# Shaping a nanobody against N-acetylglutamate synthase

The target is N-acetylglutamate synthase from Bacteroidota, or possibly one domain of it: MINYNNKVFVPLSNSENGEVDLSMRFVYQQTGNIVTSTYSGGRIRAGHLIALVDEQGNLDMRYHQVNDKGEITTGICKSTPEQLPNGKIRMHEKWQWTSGDQSEGESLLEEL

The starting nanobody is: QVQLVESGGGMVQPGGSLRLSCAASGFPKKPAVDSWVRRAPGKGPEWVSDIIRVVEKTYYADSVKGRFTISRDNAKNTLYLQMNSLKPEDTALYYCVKRYWDGGQFVVSWGQGTQVTVSS

Here is the predicted structure of the unmutated complex.
Amino acid sequence: MINYNNKVFVPLSNSENGEVDLSMRFVYQQTGNIVTSTYSGGRIRAGHLIALVDEQGNLDMRYHQVNDKGEITTGICKSTPEQLPNGKIRMHEKWQWTSGDQSEGESLLEEL
Amino acid sequence: QVQLVESGGGMVQPGGSLRLSCAASGFPKKPAVDSWVRRAPGKGPEWVSDIIRVVEKTYYADSVKGRFTISRDNAKNTLYLQMNSLKPEDTALYYCVKRYWDGGQFVVSWGQGTQVTVSS
Repeated sequence: MINYNNKVFVPLSNSENGEVDLSMRFVYQQTGNIVTSTYSGGRIRAGHLIALVDEQGNLDMRYHQVNDKGEITTGICKSTPEQLPNGKIRMHEKWQWTSGDQSEGESLLEEL
Repeated sequence: QVQLVESGGGMVQPGGSLRLSCAASGFPKKPAVDSWVRRAPGKGPEWVSDIIRVVEKTYYADSVKGRFTISRDNAKNTLYLQMNSLKPEDTALYYCVKRYWDGGQFVVSWGQGTQVTVSS
């Protein structure tokens, strides 16, 4: 089982309708099967995610954040780990806004 | 519905070159990461190379760096592996692997493989 506690993920790519930029860093905390992160950067003034982790390390995630227009935006994300040969993790994410236009996107992150 | 067809394998002498191709069809969405994986006789799968489509970033196993080059032709929906300076240790069945979202399900698809044999 993957332990996400204190792992740092950096975005490699994100769909253009997202608010994350590629300079951001996400530090994950884990207690039991619950993963959380508080983050900021790009168009995000303040953000938070919470996720459930399954036995394969998949994350069922909800996020909410305040953007640079002062709006609260929310979404869901499924995140699937790929363990790389160097022992680090790449995360494959499929997300959907639950606020605004409810559009979907995909992103990739890698462990720093 | 999804088809991955590798080609370009064969027998080659040490120091030779081959170019592998993987033609892809029937995918419901663009794959996020395209990979080459090989299986040598009596060994488990060994990752060789990745390409991340949207940023065209490439990754290589240490054993092949400087000798192999992964690339794509988006118009032909074809993945390539250029293999130069081949060694007997490169003998393996080479698979094309694609990782992608199909709706809400994450999928890993494998081709049937193409044999590469490097011997005198």

The site lies mostly on the target's β-strands, where charged residues such as Lys78, Glu82, Arg90, Lys94, Glu106 and Glu110 mix with Thr80, His92 and Leu108. The nanobody meets it with all three binding loops, CDR1 to CDR3, while its framework Trp47 rests on target Pro85. Residues are numbered sequentially along each chain, not by an antibody scheme. All structures and effects on binding described here are computed estimates that have not been tested by experiment.

Round 1. The first mutation is Lys29 to Thr in the nanobody's CDR1, where the lysine has no steady contact with the target. The variant underperforms in silico and is set aside. It cannot be placed on the target with confidence, and the starting contacts do not explain why.

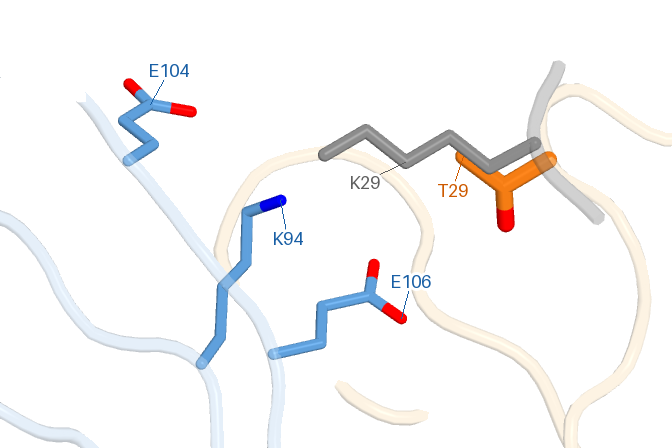
Lys29 to Thr, with the old side chain in gray, the new one in orange, and target Lys94, Glu104 and Glu106 in blue. Here and below, any dashes link polar atoms that lie close in one sampled model; the discussion ignores those that don't recur across predictions.

Round 2. Lys29 to Ser puts a smaller hydroxyl side chain at the same position of the starting design. This is predicted to weaken binding, so the lysine stays. Again no reliable pose emerges. Lysine may help this version of the loop through its charge or its effect on loop shape.

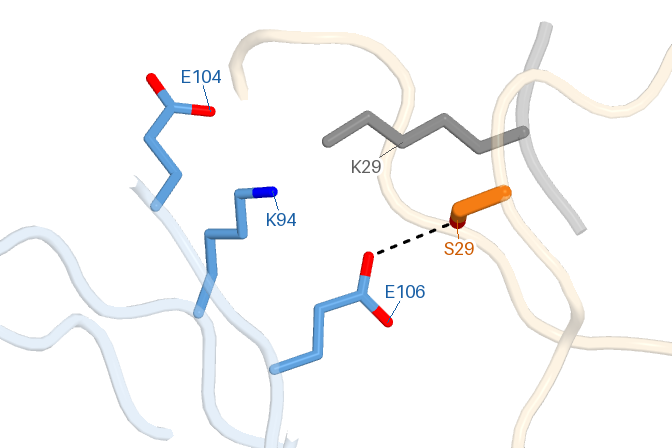
Lys29 to Ser, shown with target Lys94, Glu104 and Glu106.

Round 3. In CDR2, Glu56 to Gly removes an acidic side chain that has no regular partner on the target. The result is a better predicted binder and becomes the best design so far. Glycine makes no steady contact either, so the benefit is probably indirect, perhaps from a freer backbone or the loss of a negative charge.

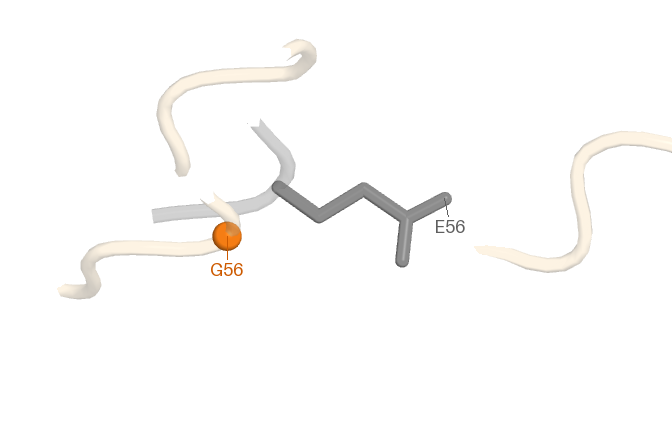
Glu56 to Gly, with no target residue near enough to be drawn.

Round 4. Tyr59 to Asp replaces a CDR2 residue that lies against target Glu110 and hydrogen-bonds to it. The mutation is predicted to impair binding severely and is dropped. No dependable pose remains. Aspartate lacks the reach and the hydroxyl donor of tyrosine, and it would probably repel the glutamate.

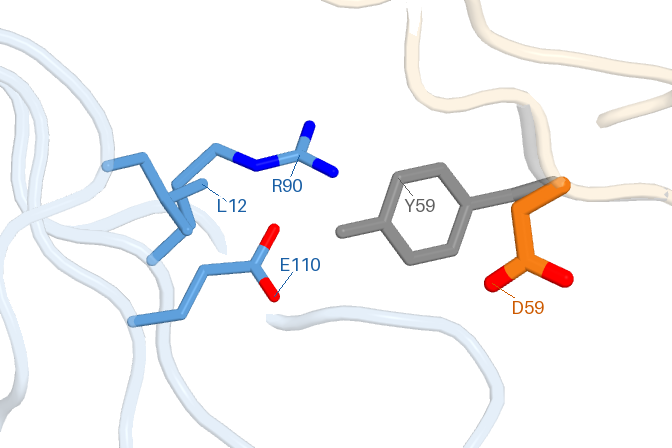
Tyr59 to Asp, laid onto the earlier design's pose beside target Leu12, Arg90 and Glu110.

Round 5. Asp50 to Trp alters a CDR2 residue that forms a salt bridge with target Arg90 while sitting near the like charge of target Glu82. The variant is a far poorer predicted binder, and Asp50 is retained. Its placement is uncertain, but the lost bridge and the bulky indole likely outweigh any relief of repulsion.

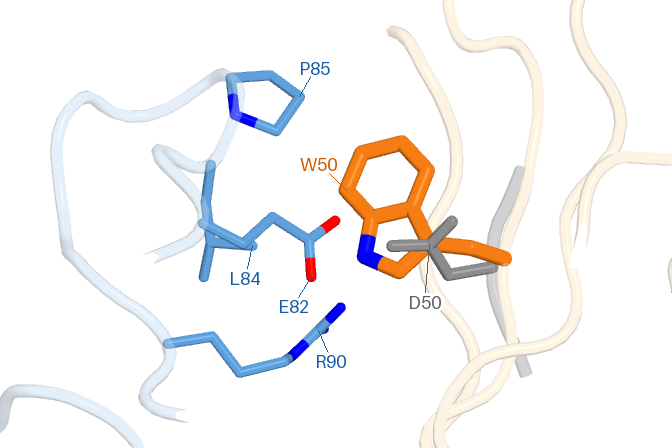
Asp50 to Trp, superimposed on the earlier pose with target Glu82, Leu84, Pro85 and Arg90.

Round 6. Val33 to Ser changes a CDR1 side chain nestled against target Arg90, His92 and Leu108. It is predicted to destabilize the complex greatly and is not kept. The model yields no convincing binding mode. Valine probably fills a small nonpolar patch that the shorter, polar serine cannot cover.

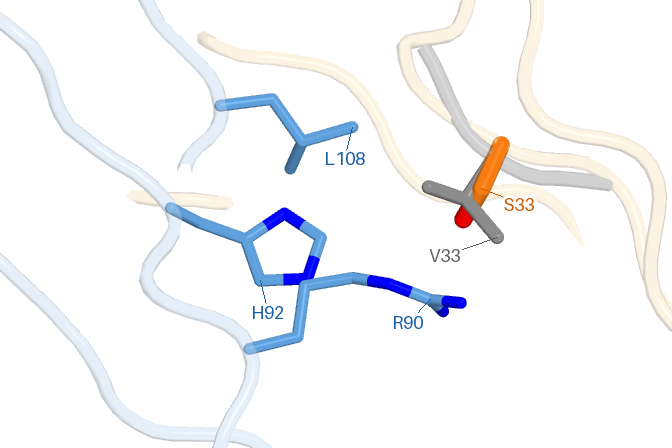
Val33 to Ser, laid onto the earlier pose with target Arg90, His92 and Leu108.

Round 7. In CDR3, Gly104 to Glu adds a side chain where the backbone hydrogen-bonds to target Lys78. The variant underperforms by a wide margin in silico and is discarded. Although an acid near a lysine looks attractive, no trustworthy pose results. The loop may need the small size or the unusual backbone angles of glycine.

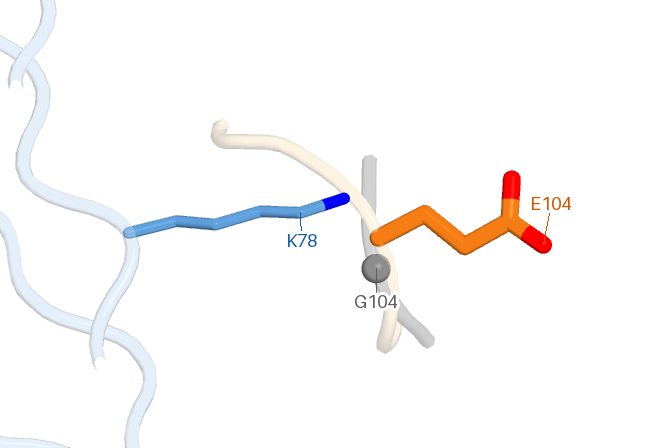
Gly104 to Glu, superimposed on the earlier pose next to target Lys78.

Round 8. Ile52 to Trp enlarges a CDR2 residue that leans on target Leu108 in the best design so far. Binding is predicted to weaken sharply, so isoleucine stays. The variant has no well-defined position on the target. Both side chains are hydrophobic, which suggests that size and shape matter here.

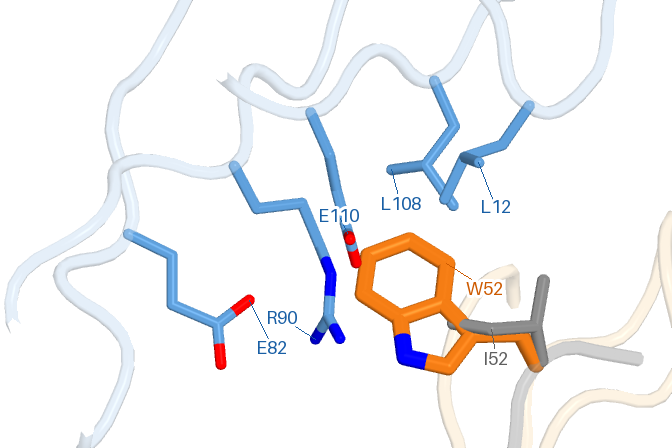
Ile52 to Trp, laid onto the earlier pose among target Leu12, Glu82, Arg90, Leu108 and Glu110.

Round 9. Gly104 to Asn puts a neutral amide at the position whose backbone bonds to target Lys78. This gives a poorer predicted binder, and glycine is kept. The backbone bond disappears, and the asparagine only grazes target Lys78 and Lys94. Elsewhere, binder Ile52 leaves target Leu108, and binder Lys30 takes over a salt bridge to target Glu106, near Lys94, that binder Lys29 makes in the best design so far. Two unfavorable replacements support the idea that this loop needs its glycine.

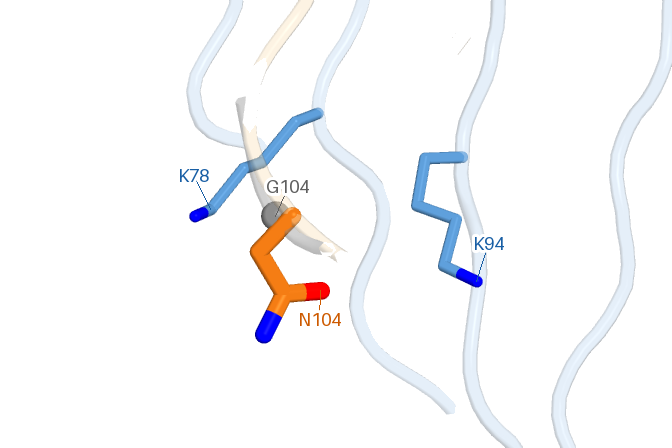
Gly104 to Asn, shown with target Lys78 and Lys94.

Round 10. Ile52 to Asp and Val54 to Thr together alter CDR2 residues that touch target Leu108 and Ser13, respectively. The pair is predicted to impair binding heavily and is set aside. No reliable pose is found. A charge placed against leucine is a plausible cause, but the effects of the two mutations cannot be separated.

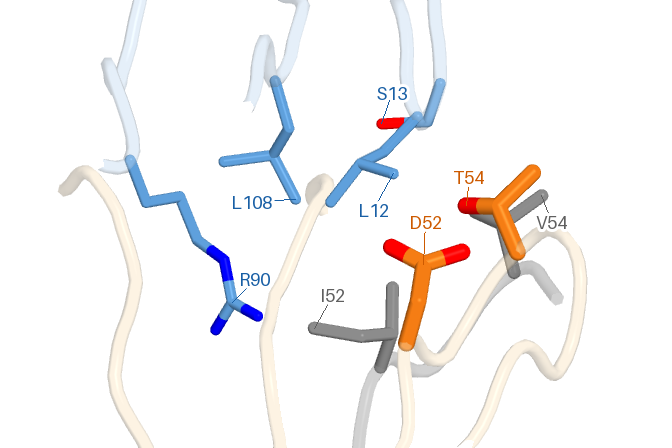
Ile52 to Asp and Val54 to Thr, with target Leu12, Ser13, Arg90 and Leu108.

Round 11. Pro31 to Phe replaces a CDR1 residue that makes no lasting contact with the target. The mutation is predicted to strengthen binding greatly and joins Gly56 in the best design so far. The new ring lies across target Ser13, Asn14, Ser15, Glu106 and Ser107. Binder Lys29 gives up both its salt bridge to Glu106 and its closeness to target Lys94, and binder Ile52 loses touch with target Leu108. The gain probably comes from a broad aromatic face covering two stretches of the target chain, where small serines allow a close approach.

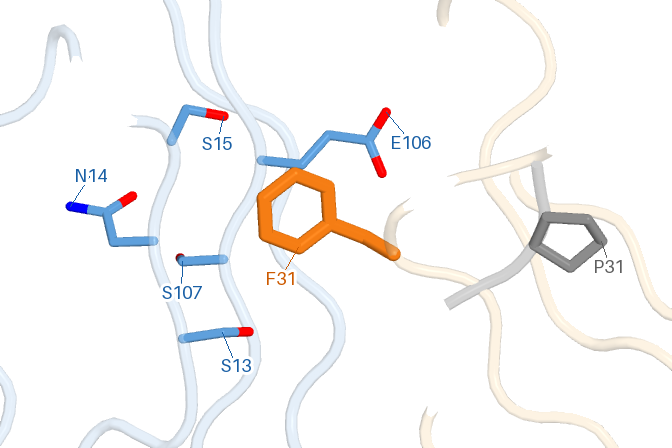
Pro31 to Phe, with the old binder laid onto the new pose beside target Ser13, Asn14, Ser15, Glu106 and Ser107.

Round 12. Phe31 to Asn exchanges that ring for an amide, while Lys57 to Trp changes a CDR2 residue with no steady target contact. This variant strongly underperforms in silico and is not carried forward. Its binding mode is unresolved. Loss of the ring's packing could account for the result, although the tryptophan may contribute.

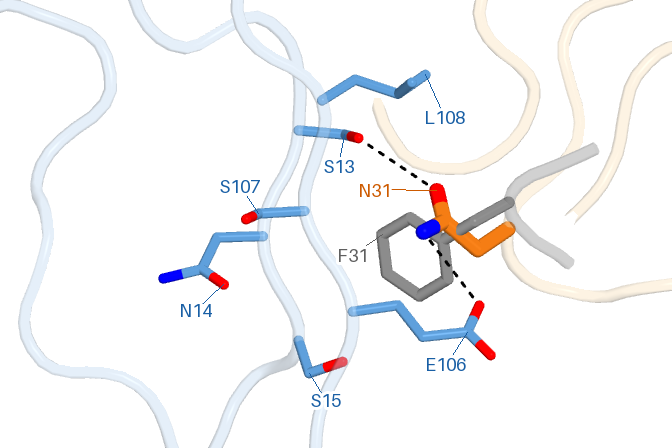
Phe31 to Asn, with target Ser13 through Ser15 and Glu106 through Leu108.

Round 13. Phe31 to Thr is paired with Trp101 to Glu, at a CDR3 residue that spans target Lys78, His92, Glu93, Lys94 and Glu106. Together they are predicted to destabilize the complex severely, so both rings stay. The variant cannot be placed reliably. Removing two broad packing surfaces is the likely reason, though the share of each is unknown.

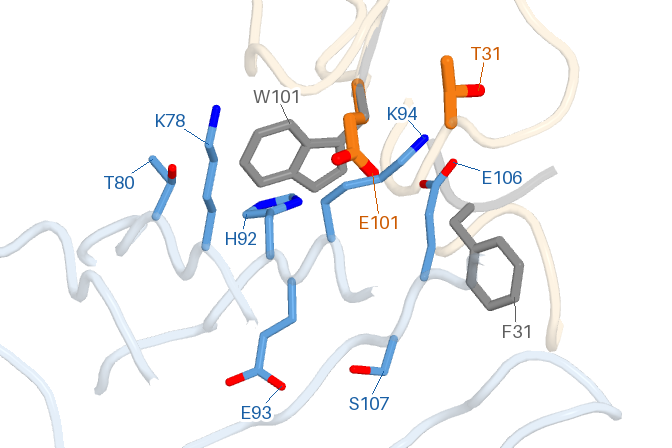
Trp101 to Glu and Phe31 to Thr, laid onto the earlier pose with target residues including Lys78, His92, Lys94, Glu106 and Ser107.

Round 14. Pro28 to Thr and Lys29 to Ser change neighboring CDR1 residues, neither of which now has a steady target contact. The variant outperforms the best design so far in silico and takes its place. Ser29 hydrogen-bonds to target Glu106, Thr28 has no regular partner, and binder Val54 settles against target Ser13. The same serine is unfavorable in round 2, so its value seems to depend on context. Phe31 or Thr28 may position it differently, and neither new mutation can take the credit alone.

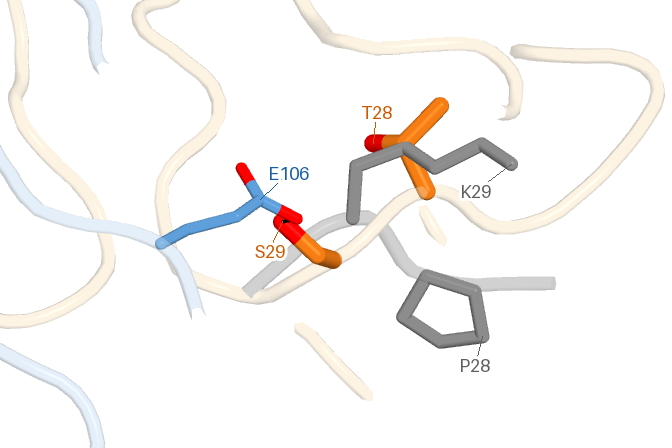
Lys29 to Ser and Pro28 to Thr, shown with target Glu106.

Round 15. Gly103 to Glu changes a CDR3 residue whose backbone hydrogen-bonds to target Lys94. Predicted binding is essentially unchanged, and glycine remains. The glutamate only brushes Lys94, and the backbone bond is lost. Loose attraction between the opposite charges may offset that loss.

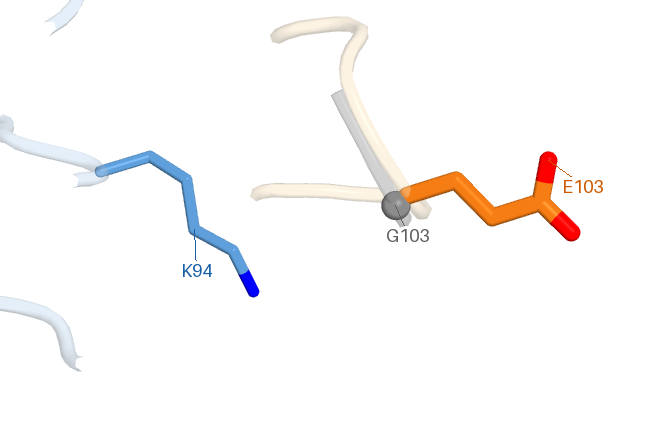
Gly103 to Glu, next to target Lys94.

Round 16. Tyr59 to Gln replaces the hydrogen-bond partner of target Glu110, and Phe106 to Ser replaces a CDR3 ring resting on target Thr80 and His92. The combination is a far poorer predicted binder and is dropped. Gln59 makes only glancing contact with target Leu84, Arg90 and Glu110, and Ser106 scarcely reaches Thr80. Binder Lys57 gains a salt bridge to Glu110 and binder Trp101 now meets Thr80, but these apparently cannot make up for the combined losses.

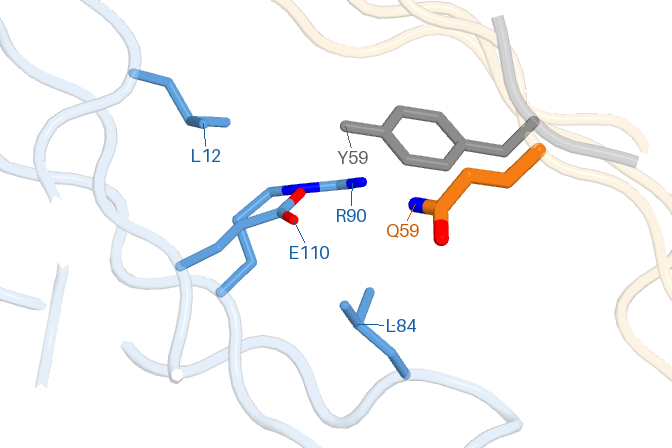
Tyr59 to Gln, with target Leu12, Leu84, Arg90 and Glu110.

Round 17. Phe106 to Asn changes only the ring that covers target Thr80 and His92. It is predicted to weaken binding, so phenylalanine is retained. Asparagine keeps the Thr80 contact but loses His92, while binder Arg99 trades its salt bridge with target Glu82 for a hydrogen bond to the backbone of target Pro81. The ring probably contributes through its packing against the histidine.

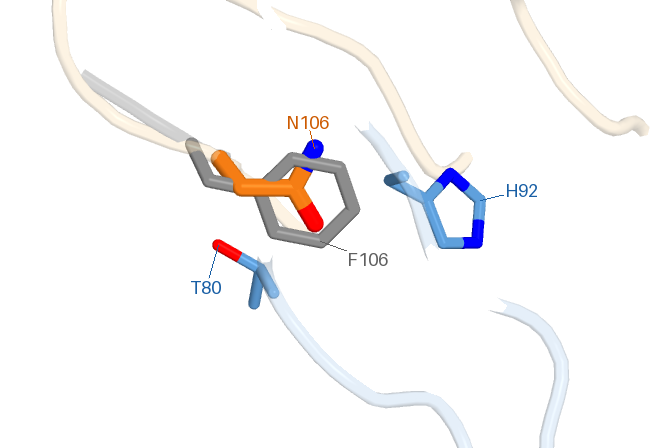
Phe106 to Asn, beside target Thr80 and His92.

Round 18. Arg99 to Tyr alters the CDR3 residue that lies against target Glu82 and His92 and pairs with the glutamate's charge. The variant underperforms badly in silico and is set aside. Tyrosine still touches Glu82 but loses both the salt bridge and the His92 contact, suggesting that bulk cannot substitute for a long, positively charged side chain.

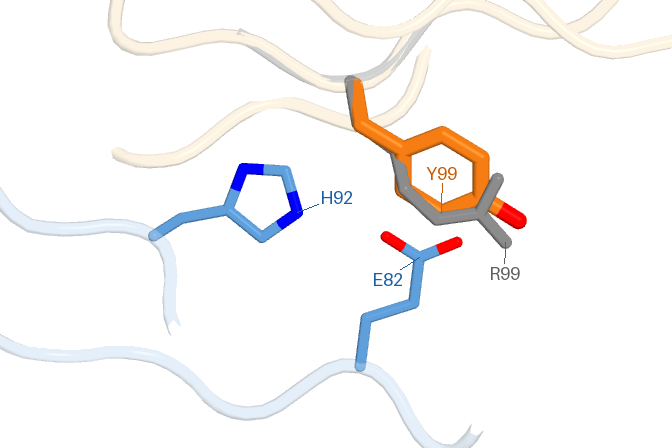
Arg99 to Tyr, with target Glu82 and His92.

Round 19. Arg99 to Tyr is combined with Phe106 to Tyr, changing both the partner of target Glu82 and the ring over target Thr80 and His92. The pair is predicted to impair binding greatly, and neither mutation is kept. Tyr106 preserves the ring's contacts, whereas Tyr99 hardly reaches Glu82 or His92. Binder Tyr59 gains packing against target Glu110, and binder Val54 leaves target Ser13. Given round 18, the missing arginine is the likelier cause.

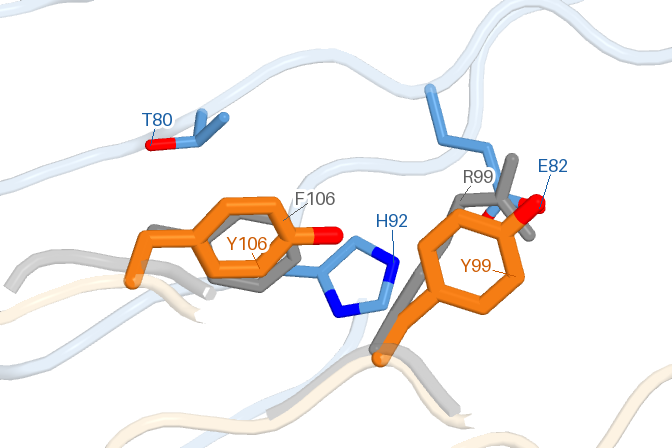
Phe106 to Tyr and Arg99 to Tyr, with target Thr80, Glu82 and His92.

The best design overall is that of round 14, which carries Pro28 to Thr, Lys29 to Ser, Pro31 to Phe and Glu56 to Gly. It is a far better predicted binder than the start, and its interface is modeled with confidence.

Its sequence is: QVQLVESGGGMVQPGGSLRLSCAASGFTSKFAVDSWVRRAPGKGPEWVSDIIRVVGKTYYADSVKGRFTISRDNAKNTLYLQMNSLKPEDTALYYCVKRYWDGGQFVVSWGQGTQVTVSS

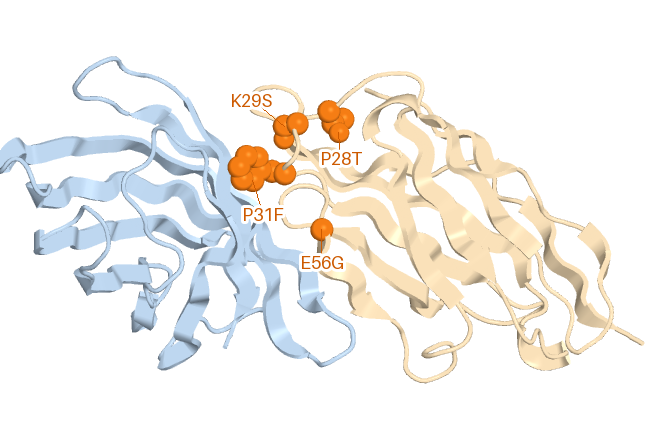
The final complex, with the target in pale blue, the binder in pale orange and the side chains that differ from the start as orange spheres.

Against this target, the predictions favor aromatic side chains spread over the strands. Binder Phe31, the clearest single gain, covers target Ser13 through Ser15 and Glu106 through Leu108, while binder Trp101 and Phe106 both meet target His92. The case for Trp101 rests on its contacts and a paired mutation. Near target Arg90 and Leu108, the predictions prefer moderately sized aliphatic residues, as in binder Val33 and Ile52.

The favored polar residues each have a partner: binder Asp50 with target Arg90, binder Arg99 with target Glu82, and binder Tyr59 with target Glu110. Binder Ser29 bonds to target Glu106, but is favored only in the loop that also carries Thr28 and Phe31. Glycine is preferred at binder position 104, whose backbone bonds to target Lys78, and over glutamate at 56, whereas 103 tolerates glutamate. In the binder, the predictions argue against tryptophan at 50 or 52, serine at 33, an acid at 59, a side chain at 104, loss of the charge at 99, and trading the interface rings for smaller polar residues.